# Nanobody changes against bacterial ribosomal protein uL29

The target is the bacterial large ribosomal subunit protein uL29.

Target sequence: MKVTELRNYTDDELKRLLEEKKRRLMELRFQHAMGQLRNTSLIEETKRDIARVKTILRERELGIRR

Starting nanobody, numbered sequentially along the chain: QVQLVESGGGLVQAGGSLRLSCAASGFTSRNYLLHWYRQAPGKEREWVAAIMAANGDTHYADSVKGRFTISRDNAKNTVYLQMNSLKPEDTAVYYCNVLEAKSGGRFEEYWGQGTQVTVSS

Backbone model:
Amino acid sequence: MKVTELRNYTDDELKRLLEEKKRRLMELRFQHAMGQLRNTSLIEETKRDIARVKTILRERELGIRR
Amino acid sequence: QVQLVESGGGLVQAGGSLRLSCAASGFTSRNYLLHWYRQAPGKEREWVAAIMAANGDTHYADSVKGRFTISRDNAKNTVYLQMNSLKPEDTAVYYCNVLEAKSGGRFEEYWGQGTQVTVSS
Repeated sequence: MKVTELRNYTDDELKRLLEEKKRRLMELRFQHAMGQLRNTSLIEETKRDIARVKTILRERELGIRR
Repeated sequence: QVQLVESGGGLVQAGGSLRLSCAASGFTSRNYLLHWYRQAPGKEREWVAAIMAANGDTHYADSVKGRFTISRDNAKNTVYLQMNSLKPEDTAVYYCNVLEAKSGGRFEEYWGQGTQVTVSS
């Protein structure tokens, strides 16, 4: 997801999205371990989305925006 | 027939601990991903933690990381959720959920009935 799109989400929406992405990451890793994940770049893509959401939430918690 | 039975819920004071169990039976393979979810009254069900049964890899929601530990006992086909430093906000019905890998690249999903956890202040 694009960072600019994520910045329009409320804190509650971002927290829900973060947990959904973490759950999805575990499911992708499970699919990969079972030999059923064709597009392995989805794992790294999901990790990056998690990092983006965490960064935005941290910036709002500290009152910092760049 | 696949069955998941949660147990170990109860009433506990804030700061206390509980250990939940999810006993799994009826699976045709050991290749499954087990999640714990919880649902408080009036809220959407939220994901708590996950473990891959085959290799023991674990993941946690940020709200419980450092306080909850998911583990497994392969001999008993049982997964545990050790819940420490409990807070009133942890009050919910806790469900185990299993995603089982089937032949042909298919997955089946199973849910338990839930066990109540109540944390008083």

All structures and outcomes here are computed predictions, not measurements, and real binding may differ.

## L99F

The starting nanobody is the first template, the design to beat. What happens when its CDR3 leucine at position 99 becomes phenylalanine?

Result: The mutant is predicted to bind worse. L99 lies against the target's E27 and F30, whereas with F99 the model cannot place the nanobody reliably. The ring may be too bulky for this spot, and the template keeps leucine.

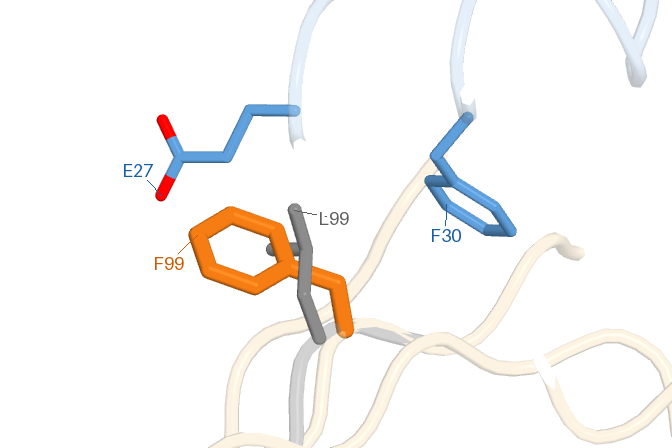
L99F beside target E27 and F30, with the old side chain gray, the new one orange and target residues blue. Only one of the repeated predictions is pictured each time, with dashes for its possible hydrogen bonds; the text follows the consensus of the predictions, so the two can differ.

## M52E

How does the nanobody fare with glutamate replacing methionine in CDR2?

Result: It underperforms in silico, so M52 stays. Methionine rests on the target's M26, R29 and F30, and the mutant has no dependable binding arrangement. Glutamate could in principle pair with the arginine, but its charge probably suits the two nonpolar neighbors poorly.

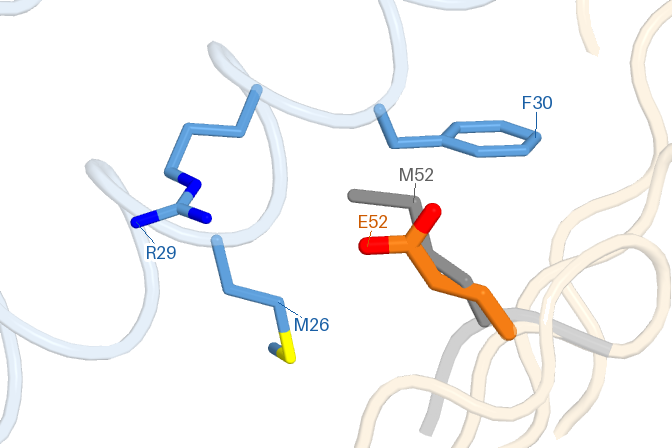
M52E with target M26, R29 and F30.

## D57W

What does a large tryptophan do in place of the small CDR2 aspartate?

Result: The change is predicted to be harmless, with about the same rank, and is not adopted. D57 only grazes the target's M26, and W57 grazes M26 and R29. The ring seems to find room without gaining useful packing.

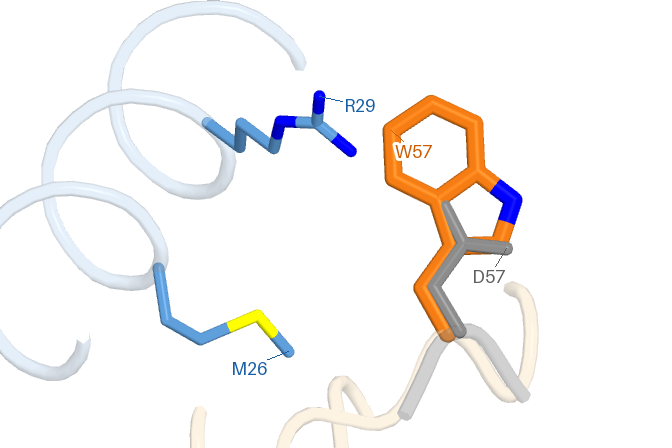
D57W near target M26 and R29.

## I51L

Does it matter if a CDR2 isoleucine becomes its isomer, leucine?

Result: The mutant ranks higher and becomes the template. Both side chains merely brush the target's M26, so direct contacts do not explain the gain. Moving the branch point might help the nanobody settle the neighboring A50 and M52.

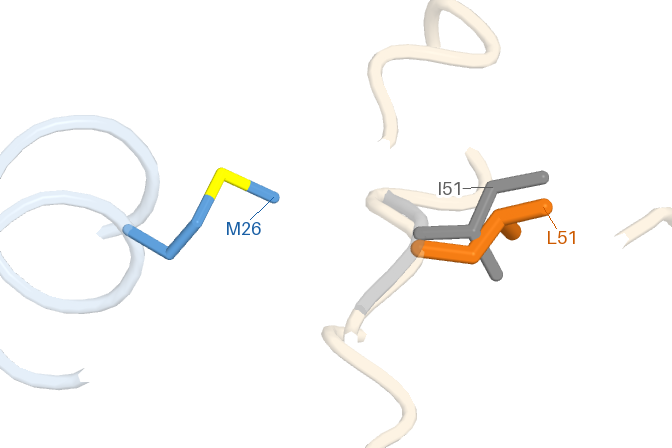
I51L near target M26.

## F107L

What follows when leucine replaces the phenylalanine in CDR3?

Result: By the model, this mutant is less likely to bind than the I51L template, which stands. F107 meets the target's F30, Q31 and Q36. Leucine keeps both glutamines but loses F30, suggesting that contact between the two aromatic residues is valuable.

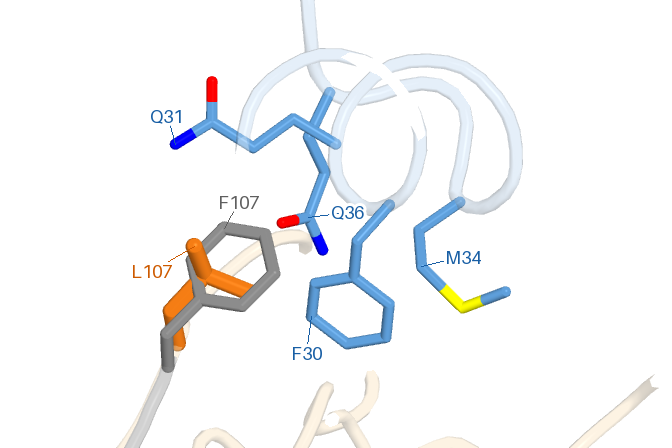
F107L with target F30, Q31, M34 and Q36.

## M52L

How does leucine, nonpolar and similar in size, compare with methionine in CDR2?

Result: It ranks far lower and is dropped. In the template, M52 presses against the target's R29 and F30; with leucine, no convincing complex emerges. Hydrophobicity alone appears insufficient, and the fit may depend on methionine's flexible, unbranched chain.

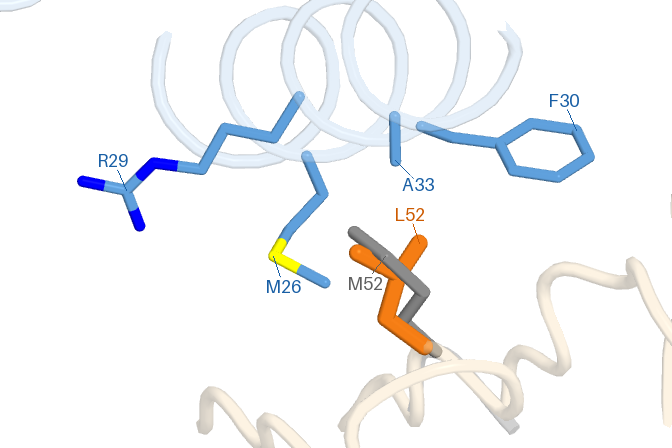
M52L with target M26, R29, F30 and A33.

## L99V

What is the effect of shortening the CDR3 leucine to valine?

Result: The change is predicted to be helpful, and the template becomes I51L/L99V. Valine keeps leucine's contact with the target's F30, while the backbone of nanobody Y60 gains a hydrogen bond to target K22. The smaller side chain may let the nanobody seat itself more favorably along the helix.

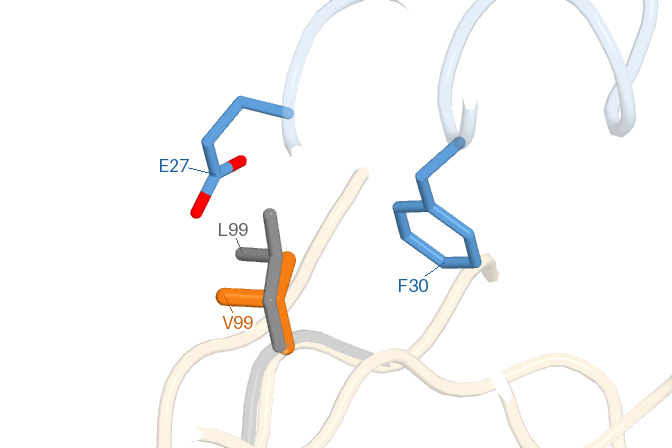
L99V beside target E27 and F30.

## D57E

What happens when the CDR2 aspartate grows by one carbon and keeps its charge?

Result: The mutant underperforms the template in silico, and D57 remains. Where aspartate skims the target's M26, glutamate forms a salt bridge with target R29. However, the hydrogen bond from nanobody Y60 to target K22 disappears, a loss that may outweigh the new pairing.

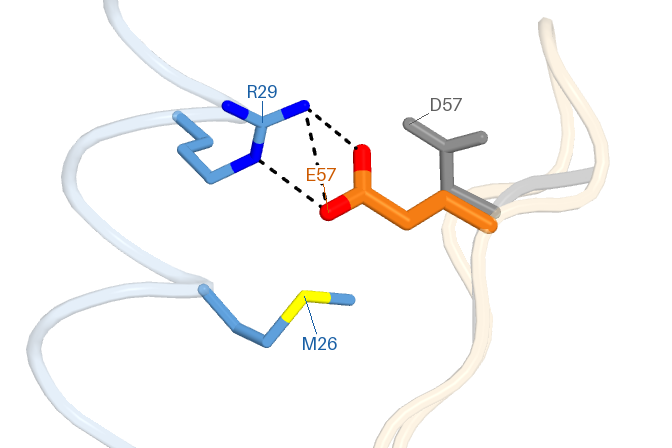
D57E near target M26 and R29.

## M52F

How does an aromatic ring serve at CDR2 position 52?

Result: Predicted binding is much worse, so methionine is retained. Its packing against the target's R29 and F30 gives way to an uncertain placement of the whole nanobody. A rigid ring probably cannot follow the surface as methionine does.

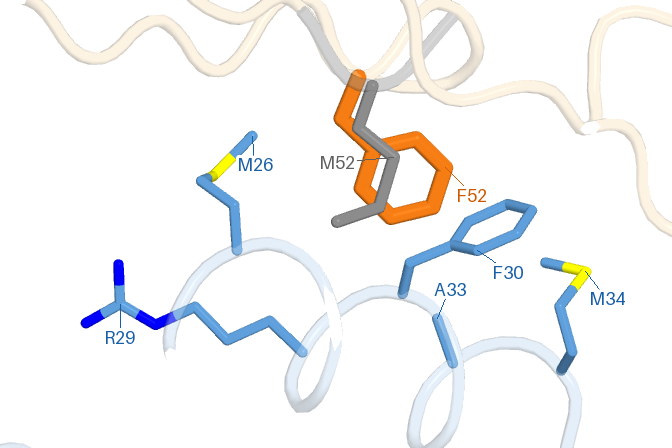
M52F with target M26, R29, F30, A33 and M34.

## A101V

What comes of enlarging a CDR3 alanine to valine?

Result: The change is predicted to be very harmful and is discarded. A101 sits against the target's M34, but with valine the model finds no reliable docking. There may be space for little more than a methyl group.

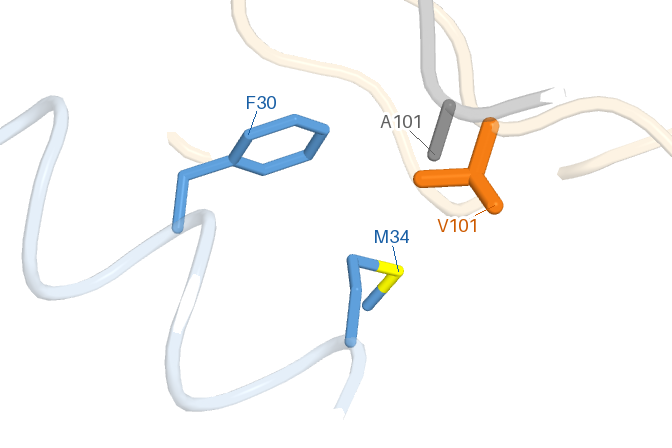
A101V beside target F30 and M34.

## E100D

Does shortening a CDR3 glutamate to aspartate make a difference?

Result: The mutant ranks lower, leaving the template as it is. E100 makes glancing contact with the target's F30, and D100 has no consistent contact with the target. So small a loss hardly explains the outcome; an effect on loop shape is possible.

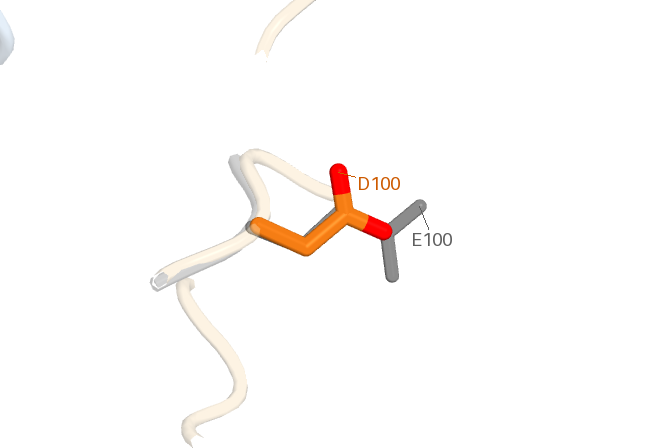
E100D, with no target residue close enough to be drawn.

## Y32G

What if a CDR1 tyrosine gives up its side chain and becomes glycine?

Result: The model makes this mutant far less likely to bind, and Y32 stays. Tyrosine only brushes the target's F30, yet without it the complex is poorly defined. It may support the loop carrying the nanobody's N31 and L33, which glycine would loosen.

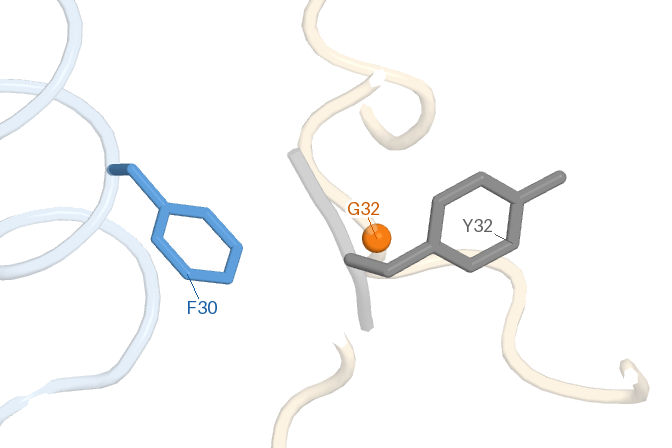
Y32G near target F30.

## V99E

How does glutamate compare with the template's valine in CDR3?

Result: It is predicted to bind worse, so valine is kept. E99 still lies against the target's F30, but it brings a negative charge close to target E27. Repulsion between the two acids is the likely cost.

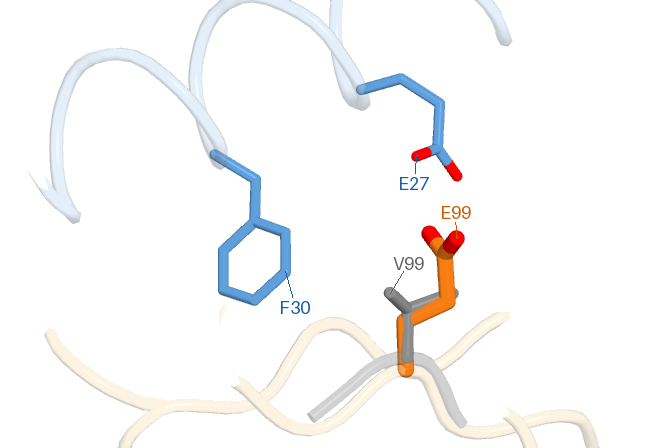
V99E beside target E27 and F30.

## L33F

What does phenylalanine do in place of leucine at CDR1 position 33?

Result: This mutant greatly underperforms in silico and is set aside. L33 nestles among the target's M26, E27 and F30, whereas F33 yields no trustworthy arrangement. Leucine probably fills this space already, leaving too little room for a ring.

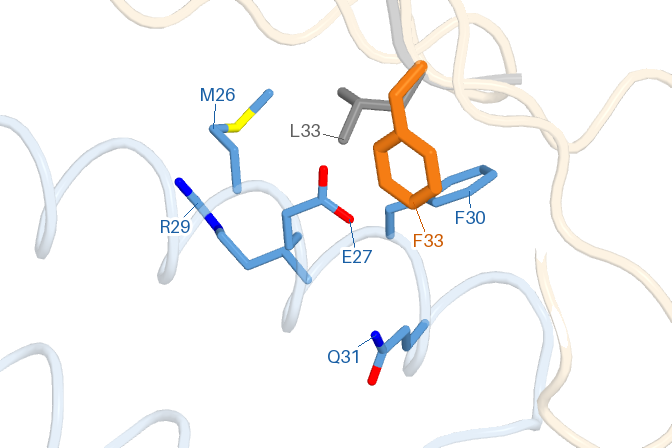
L33F laid onto the template's pose, with target M26, E27, R29, F30 and Q31.

## Y32F

What happens when the CDR1 tyrosine loses only its hydroxyl group?

Result: The change is predicted to be harmful and is not carried forward. Both rings touch the target's F30 only lightly, so the contacts offer no explanation. Since glycine costs more, the ring and the hydroxyl may each help organize the nanobody.

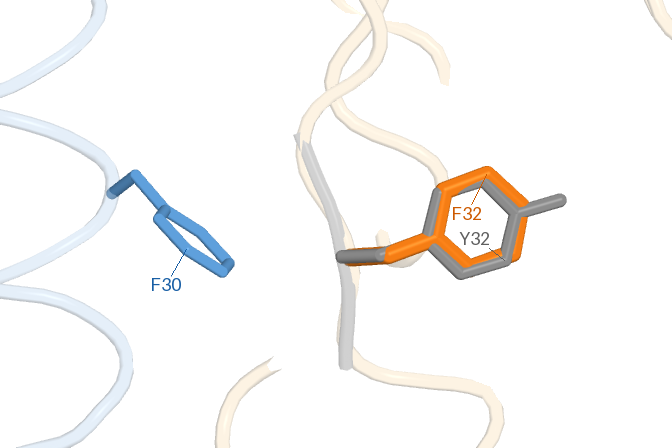
Y32F near target F30.

## F107W

How does the nanobody fare with a larger aromatic side chain at CDR3 position 107?

Result: It ranks far below the template, which keeps F107. Phenylalanine here contacts the target's F30, Q31, M34 and Q36, while tryptophan leaves the binding mode unresolved. Its double ring may be too large for the space among them.

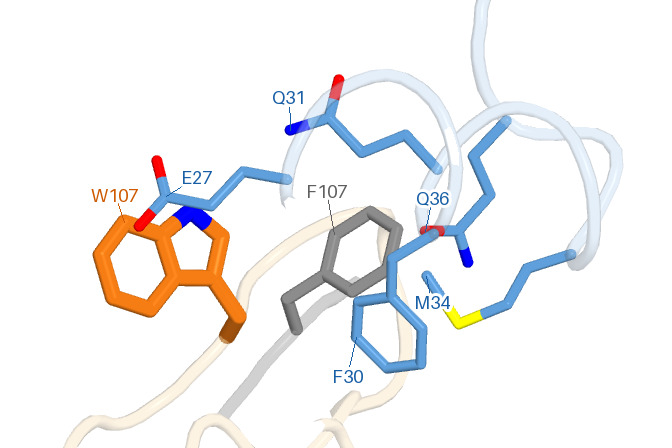
F107W with target E27, F30, Q31, M34 and Q36.

## F107V

What about a small, branched valine at the same CDR3 position?

Result: Binding is predicted to be far worse, and the template holds. Phenylalanine's contacts with the target's F30, Q31, M34 and Q36 give way to a complex the model cannot settle. Valine is probably too short to span this patch.

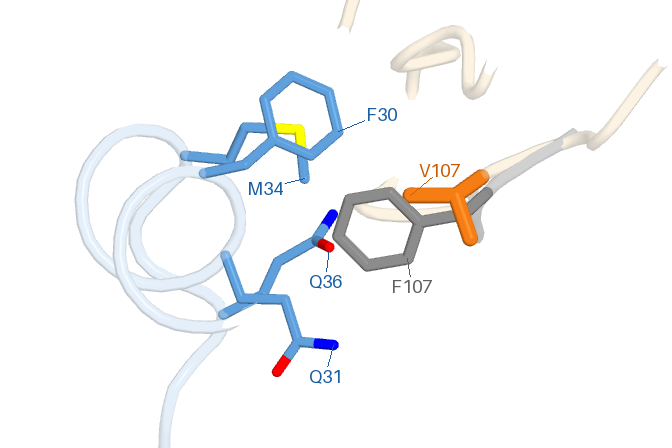
F107V with target F30, Q31, M34 and Q36.

## D57V

What follows from replacing the CDR2 aspartate with nonpolar valine?

Result: The mutant is less likely to bind, by the model, so D57 is retained. Valine turns a faint touch on the target's M26 into real packing, which does not explain the decline. With tryptophan tolerated on an earlier template, loss of charge alone is also an unlikely cause.

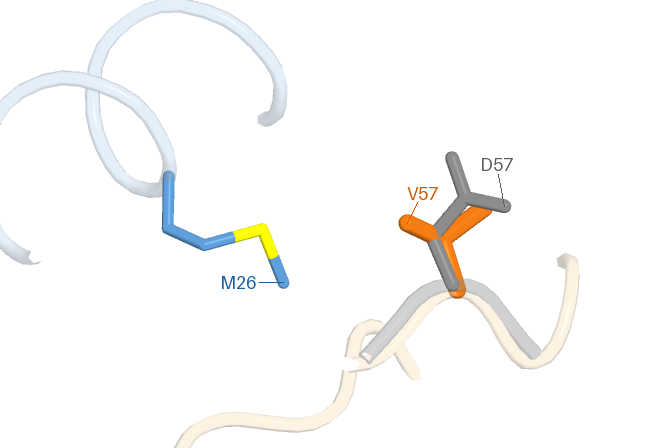
D57V near target M26.

## H59E

What is the effect of exchanging the CDR2 histidine for glutamate?

Result: The mutant outperforms the template in silico and replaces it. Like histidine, glutamate lies against the target's K22 and M26. Elsewhere, nanobody K65 now comes close to target K22, putting two positive charges near each other. An acid may suit these positive surroundings, although E59 shows no salt bridge.

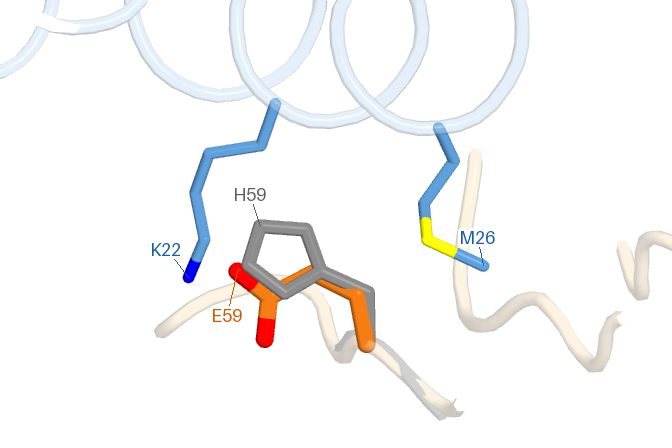
H59E beside target K22 and M26.

## I51L/H59E/L99V

The best design carries these three changes and is predicted to bind far better than the starting nanobody, with a confidently modelled interface.

Final sequence: QVQLVESGGGLVQAGGSLRLSCAASGFTSRNYLLHWYRQAPGKEREWVAALMAANGDTEYADSVKGRFTISRDNAKNTVYLQMNSLKPEDTAVYYCNVVEAKSGGRFEEYWGQGTQVTVSS

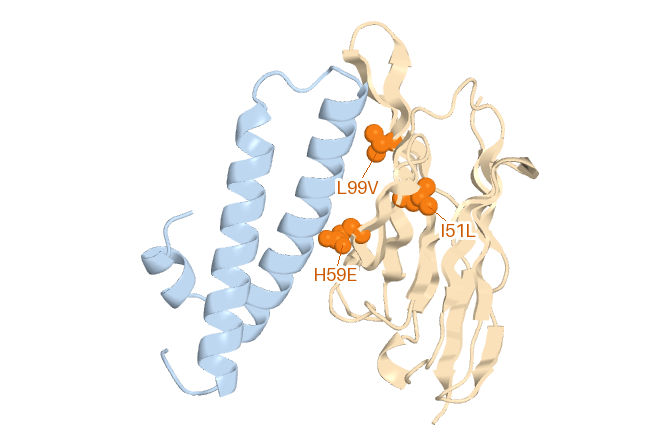
The final complex, with the target pale blue, the nanobody pale orange and the side chains of I51L/H59E/L99V as orange spheres.

## What this target wants from a binder

The predictions favor a closely fitted nonpolar surface over the target's helical M26, F30 and M34. On the nanobody, that means leucine at 33, flexible methionine at 52, compact valine at 99, small alanine at 101 and phenylalanine at 107. Leucine at 51, tyrosine at 32 and glutamate at 100 are also preferred despite little target contact, perhaps because they shape the loops.

Polar and framework contacts surround this core in the final model. Nanobody H35 hydrogen bonds to target E27, and nanobody D57 pairs with target R29. The target's K22 meets the nanobody's E59, Y60 backbone and D62, with glutamate favored over histidine at 59. Framework Y37 and W47 cover target R23, though no mutant tests them.

The predictions argue against added bulk at nanobody positions 33, 99 and 101, against negative charge at 52 or 99, and against either enlarging or shrinking F107. Even a similar nonpolar residue is a poor substitute for M52. At 57, a mutant can gain a salt bridge or packing and still rank lower, so a new contact is best judged together with the rest of the interface.